The target was the bacterial arsenic resistance transcriptional regulator ArsR.

Target sequence: MKKQEAVSMFDALASELRLDIVKLLVRFGEDGLVAGEIGSQLNIPPTNLSFHLKALAHSGLIYAEQEGRFQRYRANTSALMGLVDYLMEECCAQQTKLKTNACEPSRQKL

Starting minibinder sequence: SIADEALDALLNGGIEEYLKIADQLAEQGASPRTLRAFQFLAFLAEEFFNDDDDDDDDDDDTVKKFKKAILEVILLVILFDYERNKRKKKSG

Folding the sequences together gives this model.
Amino acid sequence: MKKQEAVSMFDALASELRLDIVKLLVRFGEDGLVAGEIGSQLNIPPTNLSFHLKALAHSGLIYAEQEGRFQRYRANTSALMGLVDYLMEECCAQQTKLKTNACEPSRQKL
Amino acid sequence: SIADEALDALLNGGIEEYLKIADQLAEQGASPRTLRAFQFLAFLAEEFFNDDDDDDDDDDDTVKKFKKAILEVILLVILFDYERNKRKKKSG
């Protein structure tokens, strides 16, 4: 994952509301949720929700698929795992004294 | 669910229970990437909440809520990535 991509994702996550949206969509996995369902579960007005969904989609953290007249949103779990990997690499590269298996690949480098 | 159990162990300092869940994932064929991320999350949780002799930066509870939300998002992502990889192993 490139630094620019990671920065874009962190910028999109710098909001309690956007964090809640991402968390909700991760919980619904492959099923995802349409925008109305997201707004209903999080009590977000539709116009406010649309702004946040656009920001998250632009960052790559979520994606939408057209389902009839509605858009169904899903978490981009591959992108989110890429962000986790980015954090592990940066954290472990700076700390050679850490005694944790999380920093040392067990069989092959990543 | 296993996600609820893992989150509870992570936030309540149940490192032994969290590591038992990691063992269960390994027995069920979780990849080294999944297990490493799962163990990294335990490290993050310790760093977020281990030491609280500081501070009050005084943003009140917002920072603590953000830390919990980040841990929960990462945990859910790890477990959903594991589930997706498990389905790929059923090709055939």
């Amino acid at each position: 994952m490139k630094k620019q991509e990671a920065v874009s994702m962190f910028d999109a996550l710098a909001s309690e509301l956007r964090l809640d949206i991402v968390k909700l969509l991760v919980r619904f996995g492959e099923d995802g949720l349409v925008a109305g369902e997201i707004g209903s579960q999080l009590n977000i007005p539709p116009t406010n929700l649309s702004f946040h969904l656009k920001a998250l989609a632009h960052s790559g953290l979520i994606y939408a698929e057209q389902e009839g007249r509605f858009q169904r949103y899903r978490a981009n779990t591959s992108a989110l795992m890429g962000l986790v990997d980015y954090l592990m690499e940066e954290c472990c590269a700076q700390q050679t004294k850490l005694k944790t298996n999380a920093c040392e690949p067990s069989r092959q480098k990543l | 669910s296993i996600a609820d159990e893992a989150l509870d162990a992570l936030l309540n300092g149940g490192i032994e229970e969290y590591l038992k869940i990691a063992d269960q994932l390994a027995e069920q064929g979780a990849s080294p990437r999944t297990l490493r991320a799962f163990q990294f999350l335990a490290f993050l949780a310790e760093e977020f909440f281990n030491d609280d002799d500081d501070d009050d930066d005084d943003d009140d509870d917002t920072v603590k809520k953000f830390k919990k939300a980040i841990l929960e998002v990462i945990l859910l992502v790890i477990l959903f990535d594991y589930e997706r990889n498990k389905r790929k192993k059923k090709s055939g």

Every structure here was computed, and the effect of each sequence change was inferred from those predictions rather than measured.

We began with Y18I+L19F, in helix 2 of the binder, where neither Tyr18 nor Leu19 had a steady contact with the target. Predicted binding was reduced, and the mutant could not be placed on the target with confidence. The replacements may have disturbed the binder's own packing.

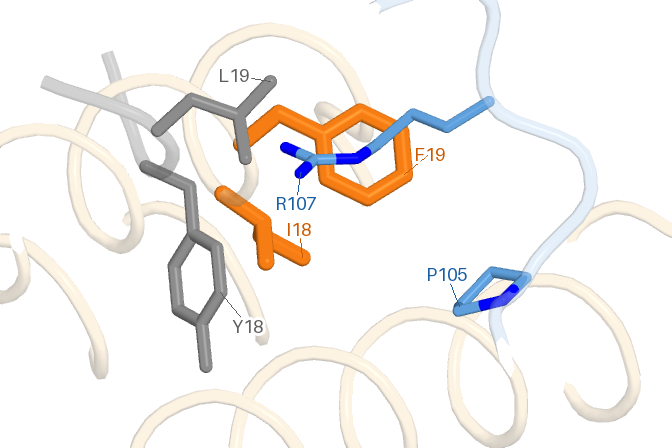
Y18I+L19F near target Pro105 and Arg107, with old side chains in gray, new ones in orange and target residues in blue. Dashes in these pictures mark polar contacts in a single prediction; a bond that most other predictions lack is treated as absent in the text.

Next came R36M+E72Q+D81N. The binder's Arg36 lay against target Ala102, Pro105 and Leu110, its Glu72 formed a salt bridge with Lys23, and its Asp81 rested on Met81. The modelled interaction got weaker. Met36 and Asn81 only grazed the target, while Gln72 offered Lys23 a hydrogen bond but no charge. Losing that ion pair was one plausible cause.

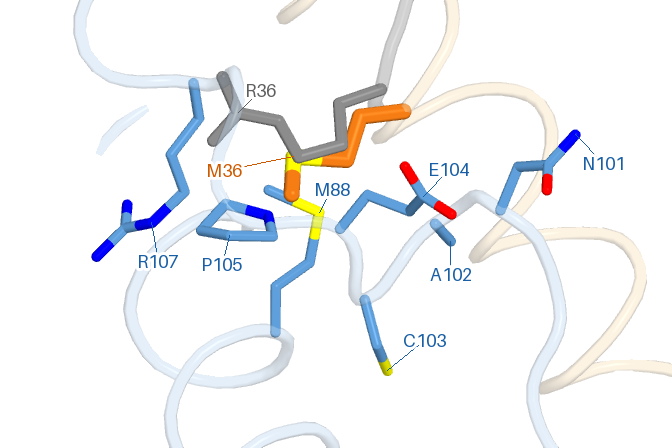
R36M beside target Met88, Ala102 and Pro105.

In D81V+R84T, binder Asp81 was replaced again, along with Arg84, which hydrogen-bonded to target Thr77 and Ser78. Predicted binding was essentially unchanged, and we kept the starting design. Val81 still met target Met81, but Thr84 merely brushed Glu30, suggesting that the arginine's hydrogen bonds were worth little.

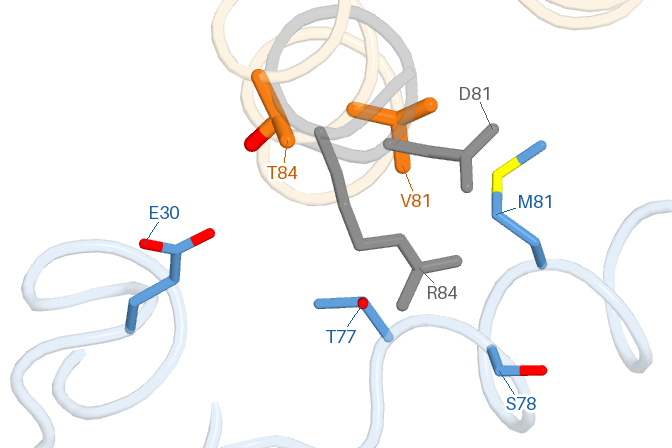
D81V+R84T with target Glu30, Thr77, Ser78 and Met81.

A37W+F80M changed binder Ala37, which sat against target Met88, and Phe80, which touched Gly29 and Thr77. This pair was predicted to be harmful. Trp37 reached target Met81, Val84 and Met88 and hydrogen-bonded to Asp85, but the binder's Arg33 came off Met81, and Met80 kept only Thr77. The bulky indole may have displaced its neighbor, so extra contacts did not guarantee a gain.

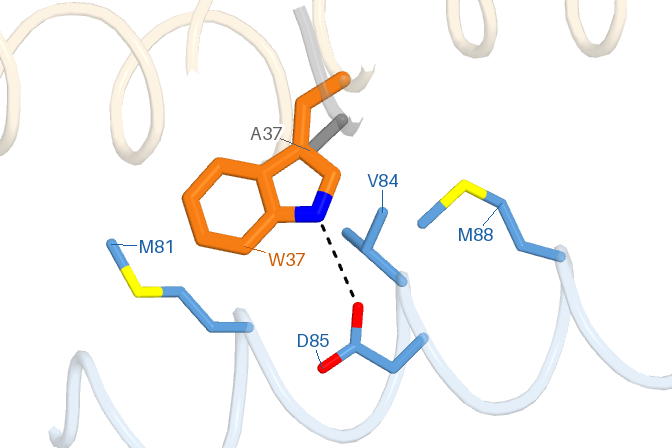
A37W among target Met81, Val84, Asp85 and Met88.

Then we had E46Q+V73L. Binder Glu46, in helix 3, had no stable partner, and Val73, in helix 5, touched target Lys23. The mutant was predicted to improve binding and became the parent sequence. The binder shifted, and Gln46 settled against Pro105, Ser106, Lys109 and Leu110 in the target's tail, hydrogen-bonding to the backbone of Ser106 and Lys109. Leu73 extended to target Leu13 and Val22. An amide can donate hydrogen bonds where a carboxylate cannot, and leucine reaches further than valine, so either replacement could have helped.

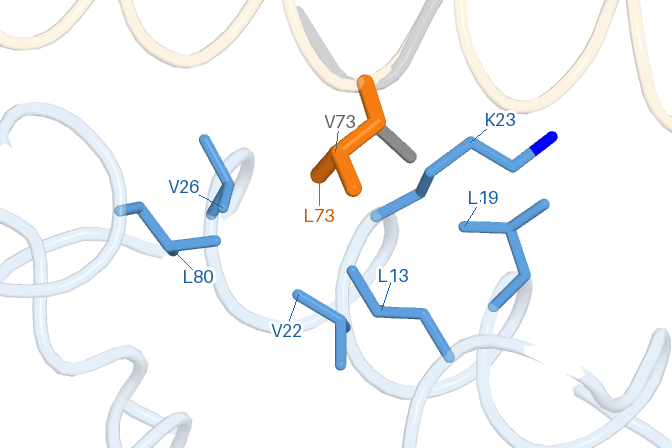
V73L with target Leu13, Leu19, Val22 and Lys23.

L10A+L76M altered binder Leu10, which just grazed target Leu110, and Leu76, which leaned on Arg27. The result was a large predicted loss. Met76 touched target Lys23, Val26 and Arg27, but the binder moved, its Ile15 and Tyr18 left Leu110, and its Phe40 left Cys92. Trimming Leu10 may have loosened the helices that faced the tail, although Met76 could also have driven the shift.

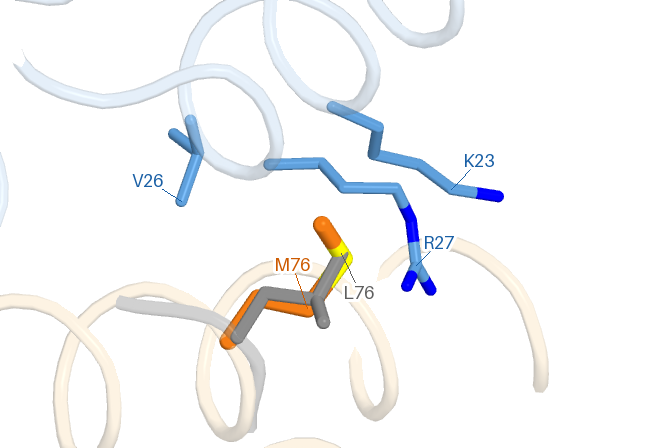
L76M beside target Lys23, Val26 and Arg27.

F66Y+I74F+F80H lay along binder helix 5, where Phe66 contacted target Leu19, Ile74 contacted Val84 and Phe80 contacted Val26. Predicted binding was improved, and all three were carried forward. Tyr66 kept Leu19 and added a hydrogen bond to the backbone of target Leu13. Phe74 spread across target Leu83, Val84 and Leu87, while His80 turned to Thr77. A new polar anchor and fuller hydrophobic cover were both likely contributors.

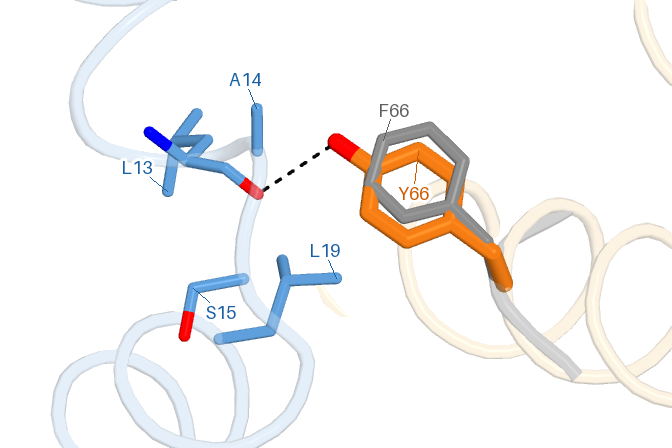
F66Y with target Leu13, Ala14, Ser15 and Leu19.

F40M+F43T removed two rings from binder helix 3. Phe40 had covered target Leu87, Met88 and Cys92, and Phe43 had lain on Cys103 and Glu104. The change was predicted to impair binding. Met40 lost Cys92, and Thr43 only skimmed the tail, probably because these slimmer side chains covered less surface.

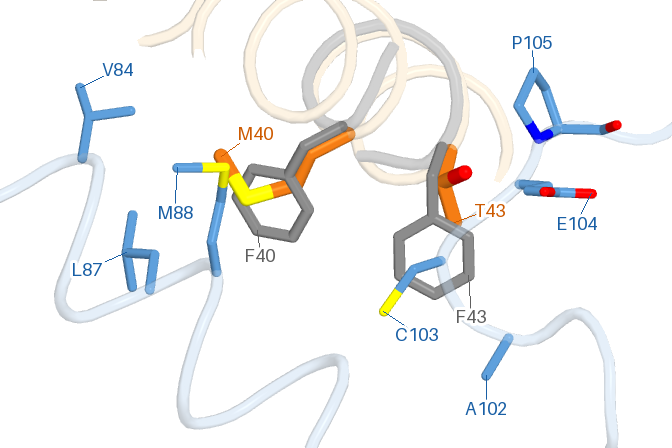
F40M+F43T with target Leu87, Met88, Cys103 and Glu104.

In Q46Y+D81S+R84L, binder Gln46 had been hydrogen-bonded to the backbone of target Ser106, Asp81 lay on Met81, and Arg84 hardly reached Thr77 and Ser78. Here the modelled interaction weakened. Tyr46 found no steady partner, Ser81 kept its contact and Leu84 grazed Glu30. Since other replacements at 81 and 84 had been tolerated, the lost glutamine was the likeliest cause.

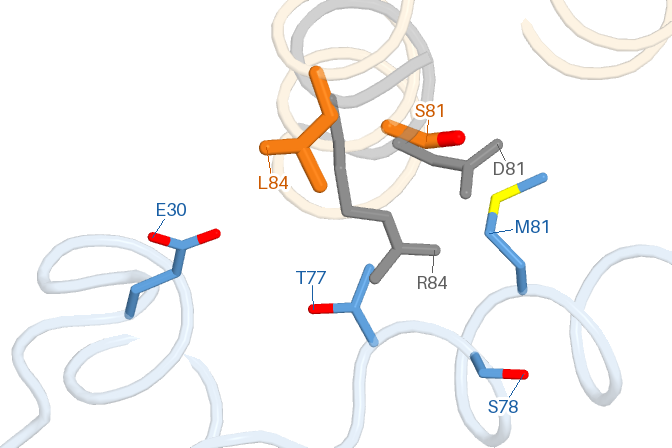
D81S+R84L with target Glu30, Thr77, Ser78 and Met81.

R33L+D81K replaced binder Arg33, salt-bridged to target Asp85, and Asp81, still on Met81. The pair was predicted to be harmless, and the parent sequence stayed. Neither new side chain held a contact, but the binder's Arg84 paired with target Glu30. That may have compensated, or the original bridge may have mattered little.

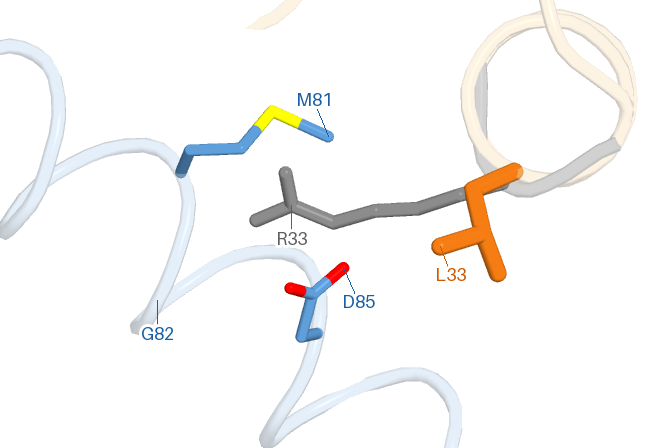
R33L near target Met81, Gly82 and Asp85.

We then came to I15L+E72G+F74W. Binder Ile15 touched target Pro105 and Arg107, Glu72 now bridged both Lys23 and Arg27, and Phe74 covered Leu83, Val84 and Leu87. Predicted binding was sharply reduced, and no reliable binding arrangement emerged. Glycine removed the charge and tends to destabilize helices, and tryptophan may have been too large, but the three effects could not be separated.

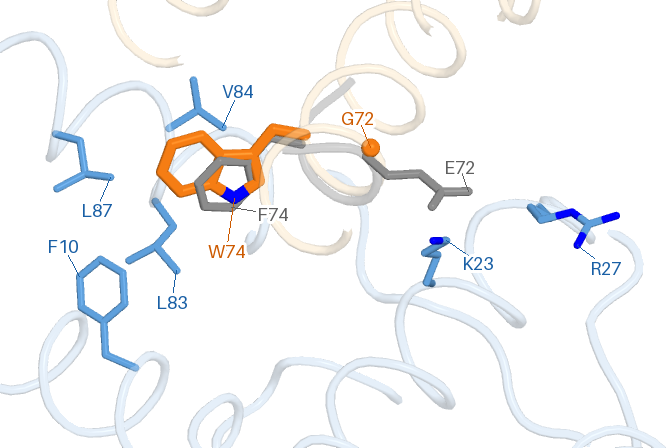
E72G+F74W with target Lys23, Arg27, Leu83, Val84 and Leu87.

R36M+D81T revisited binder Arg36, by now only glancing off target Met88, and Asp81, on Met81. Predicted binding stayed about the same, so neither replacement was kept. Met36 and Thr81 made only faint contact with those same partners, and both positions appeared peripheral in this arrangement.

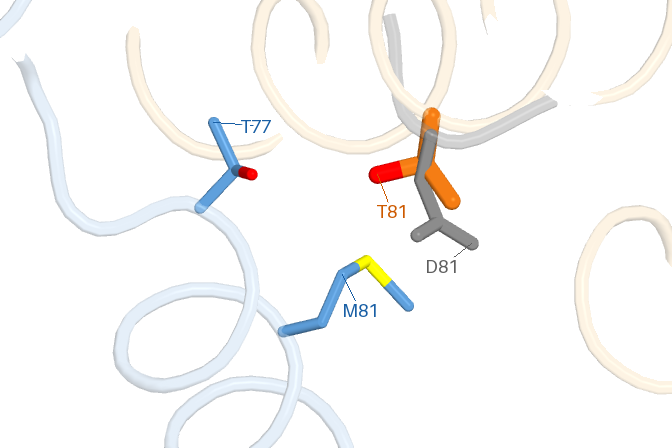
D81T beside target Thr77 and Met81.

G13Y+Q39I involved binder Gly13, in a loop, and Gln39, in helix 3, which lightly touched target Lys109 and Pro105, respectively. This mutant gave a predicted loss. Tyr13 had no lasting contact, Ile39 grazed target Ala102, and the binder's Phe43 traded Cys103 for Cys91 and Leu98. The tail may have been unsettled, or the loop may have needed glycine's flexibility.

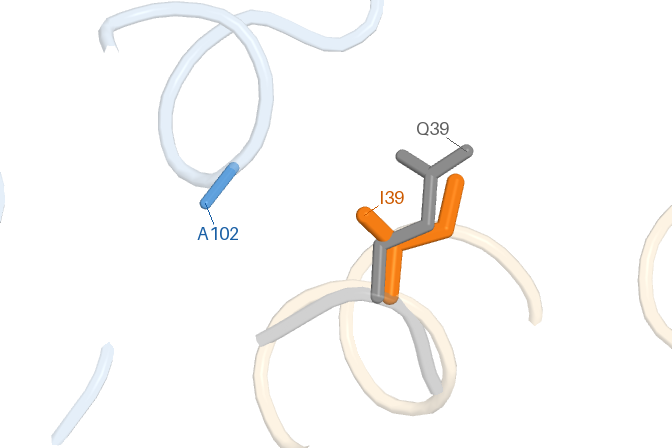
Q39I near target Ala102.

With A42M+L76R, we looked at binder Ala42, against target Pro105, and Leu76, against Arg27. Together they were predicted to impair binding. Met42 lost the proline, the binder's Phe43 again left Cys103, and Arg76 brought its positive charge close to target Arg27. Repulsion and a poorer fit to the tail could both have contributed.

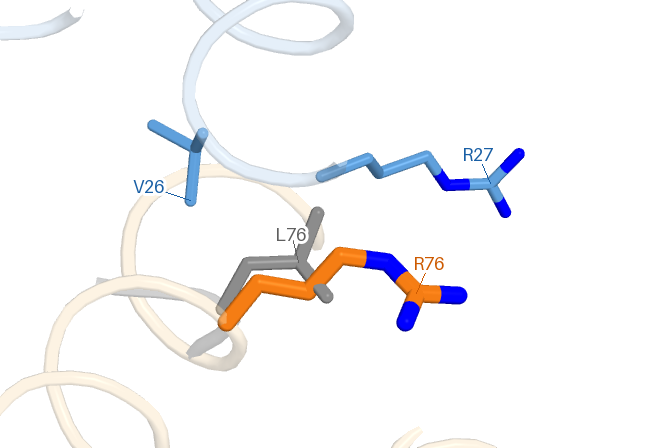
L76R beside target Val26 and Arg27.

F43Y+E72D+F74Y made three conservative replacements: at binder Phe43, on target Cys103 and Glu104; at Glu72, between Lys23 and Arg27; and at Phe74, on Leu83, Val84 and Leu87. The modelled interaction got much weaker. Tyr43 kept its partners, but the shorter Asp72 bridged only Lys23, Tyr74 lost Leu83, and binder Ala37 left Met88. The acid probably lacked reach, and a hydroxyl probably suited the hydrophobic patch poorly.

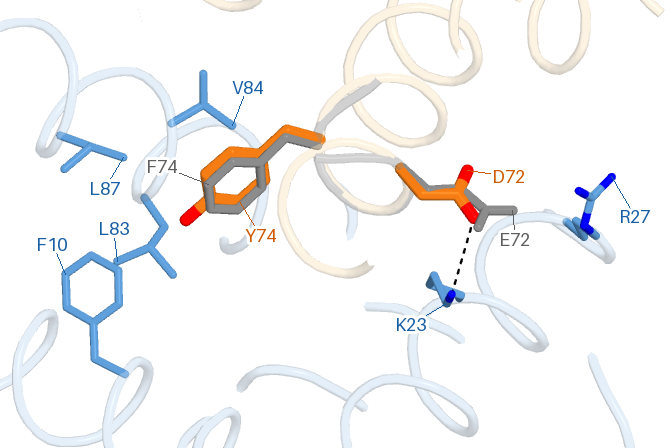
E72D+F74Y with target Lys23, Arg27, Leu83, Val84 and Leu87.

K65R+A69S changed binder Lys65, which scarcely touched target Glu16, and Ala69, which brushed Leu19 and Lys23. The pair was predicted to be helpful and was adopted. Arg65 formed a salt bridge with Glu16, Ser69 hydrogen-bonded to Lys23, and binder Leu73 picked up target Leu80. Turning marginal contacts into complementary polar ones was the likely reason.

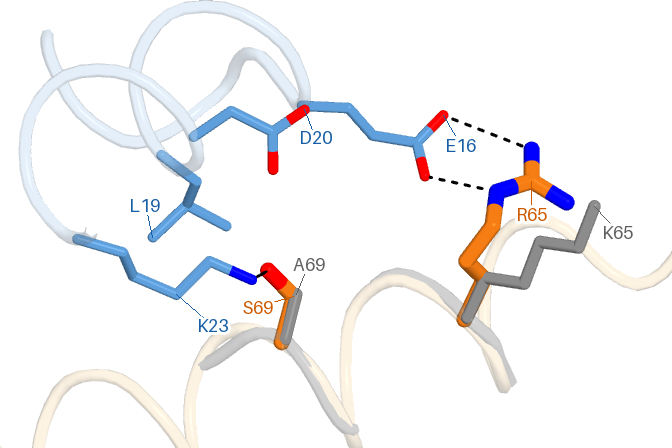
K65R+A69S with target Glu16, Leu19, Asp20 and Lys23.

That mutant was the best overall, carrying E46Q+K65R+F66Y+A69S+V73L+I74F+F80H. Its interface was modelled with confidence, and its predicted binding was far better than the starting design's.

Final sequence: SIADEALDALLNGGIEEYLKIADQLAEQGASPRTLRAFQFLAFLAQEFFNDDDDDDDDDDDTVKRYKKSILELFLLVILHDYERNKRKKKSG

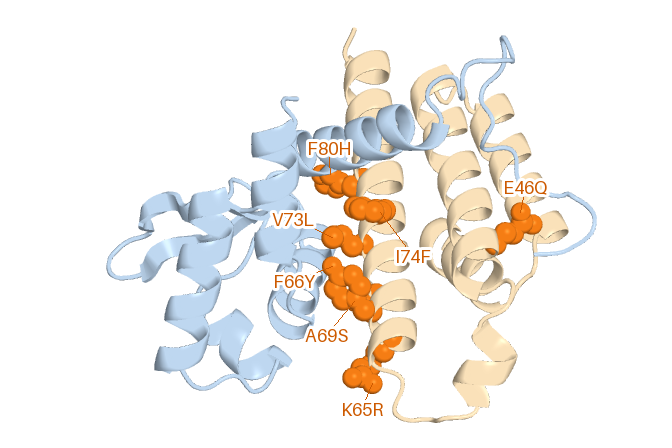
The final complex, with the target in pale blue, the binder in pale orange and side chains that differed from the start as orange spheres.

So what did this target want? Most replacements were judged in groups, but the predictions favored a hydrophobic center with well-matched polar edges. On binder helix 5, that meant leucine at 73 reaching target Leu13, Val22 and Leu80, phenylalanine at 74 over Val84 and Leu87, and leucine at 76 against Arg27. Around them, the favored side chains were arginine at 65 for target Glu16, tyrosine at 66 for the Leu13 backbone, serine at 69 for Lys23, and a full-length glutamate at 72 for Lys23 and Arg27.

On binder helix 3, the predictions favored phenylalanines at 40 and 43 against target Leu87, Met88 and the nearby cysteines, small residues at 37 and 42, and glutamine at 46 to hold the tail's backbone. Binder positions 33, 36, 81 and 84 looked more forgiving. They disfavored mutants that shortened or neutralized Glu72, put tyrosine or tryptophan at 74, placed a positive charge beside target Arg27, or altered the binder's first two helices and the loop between them.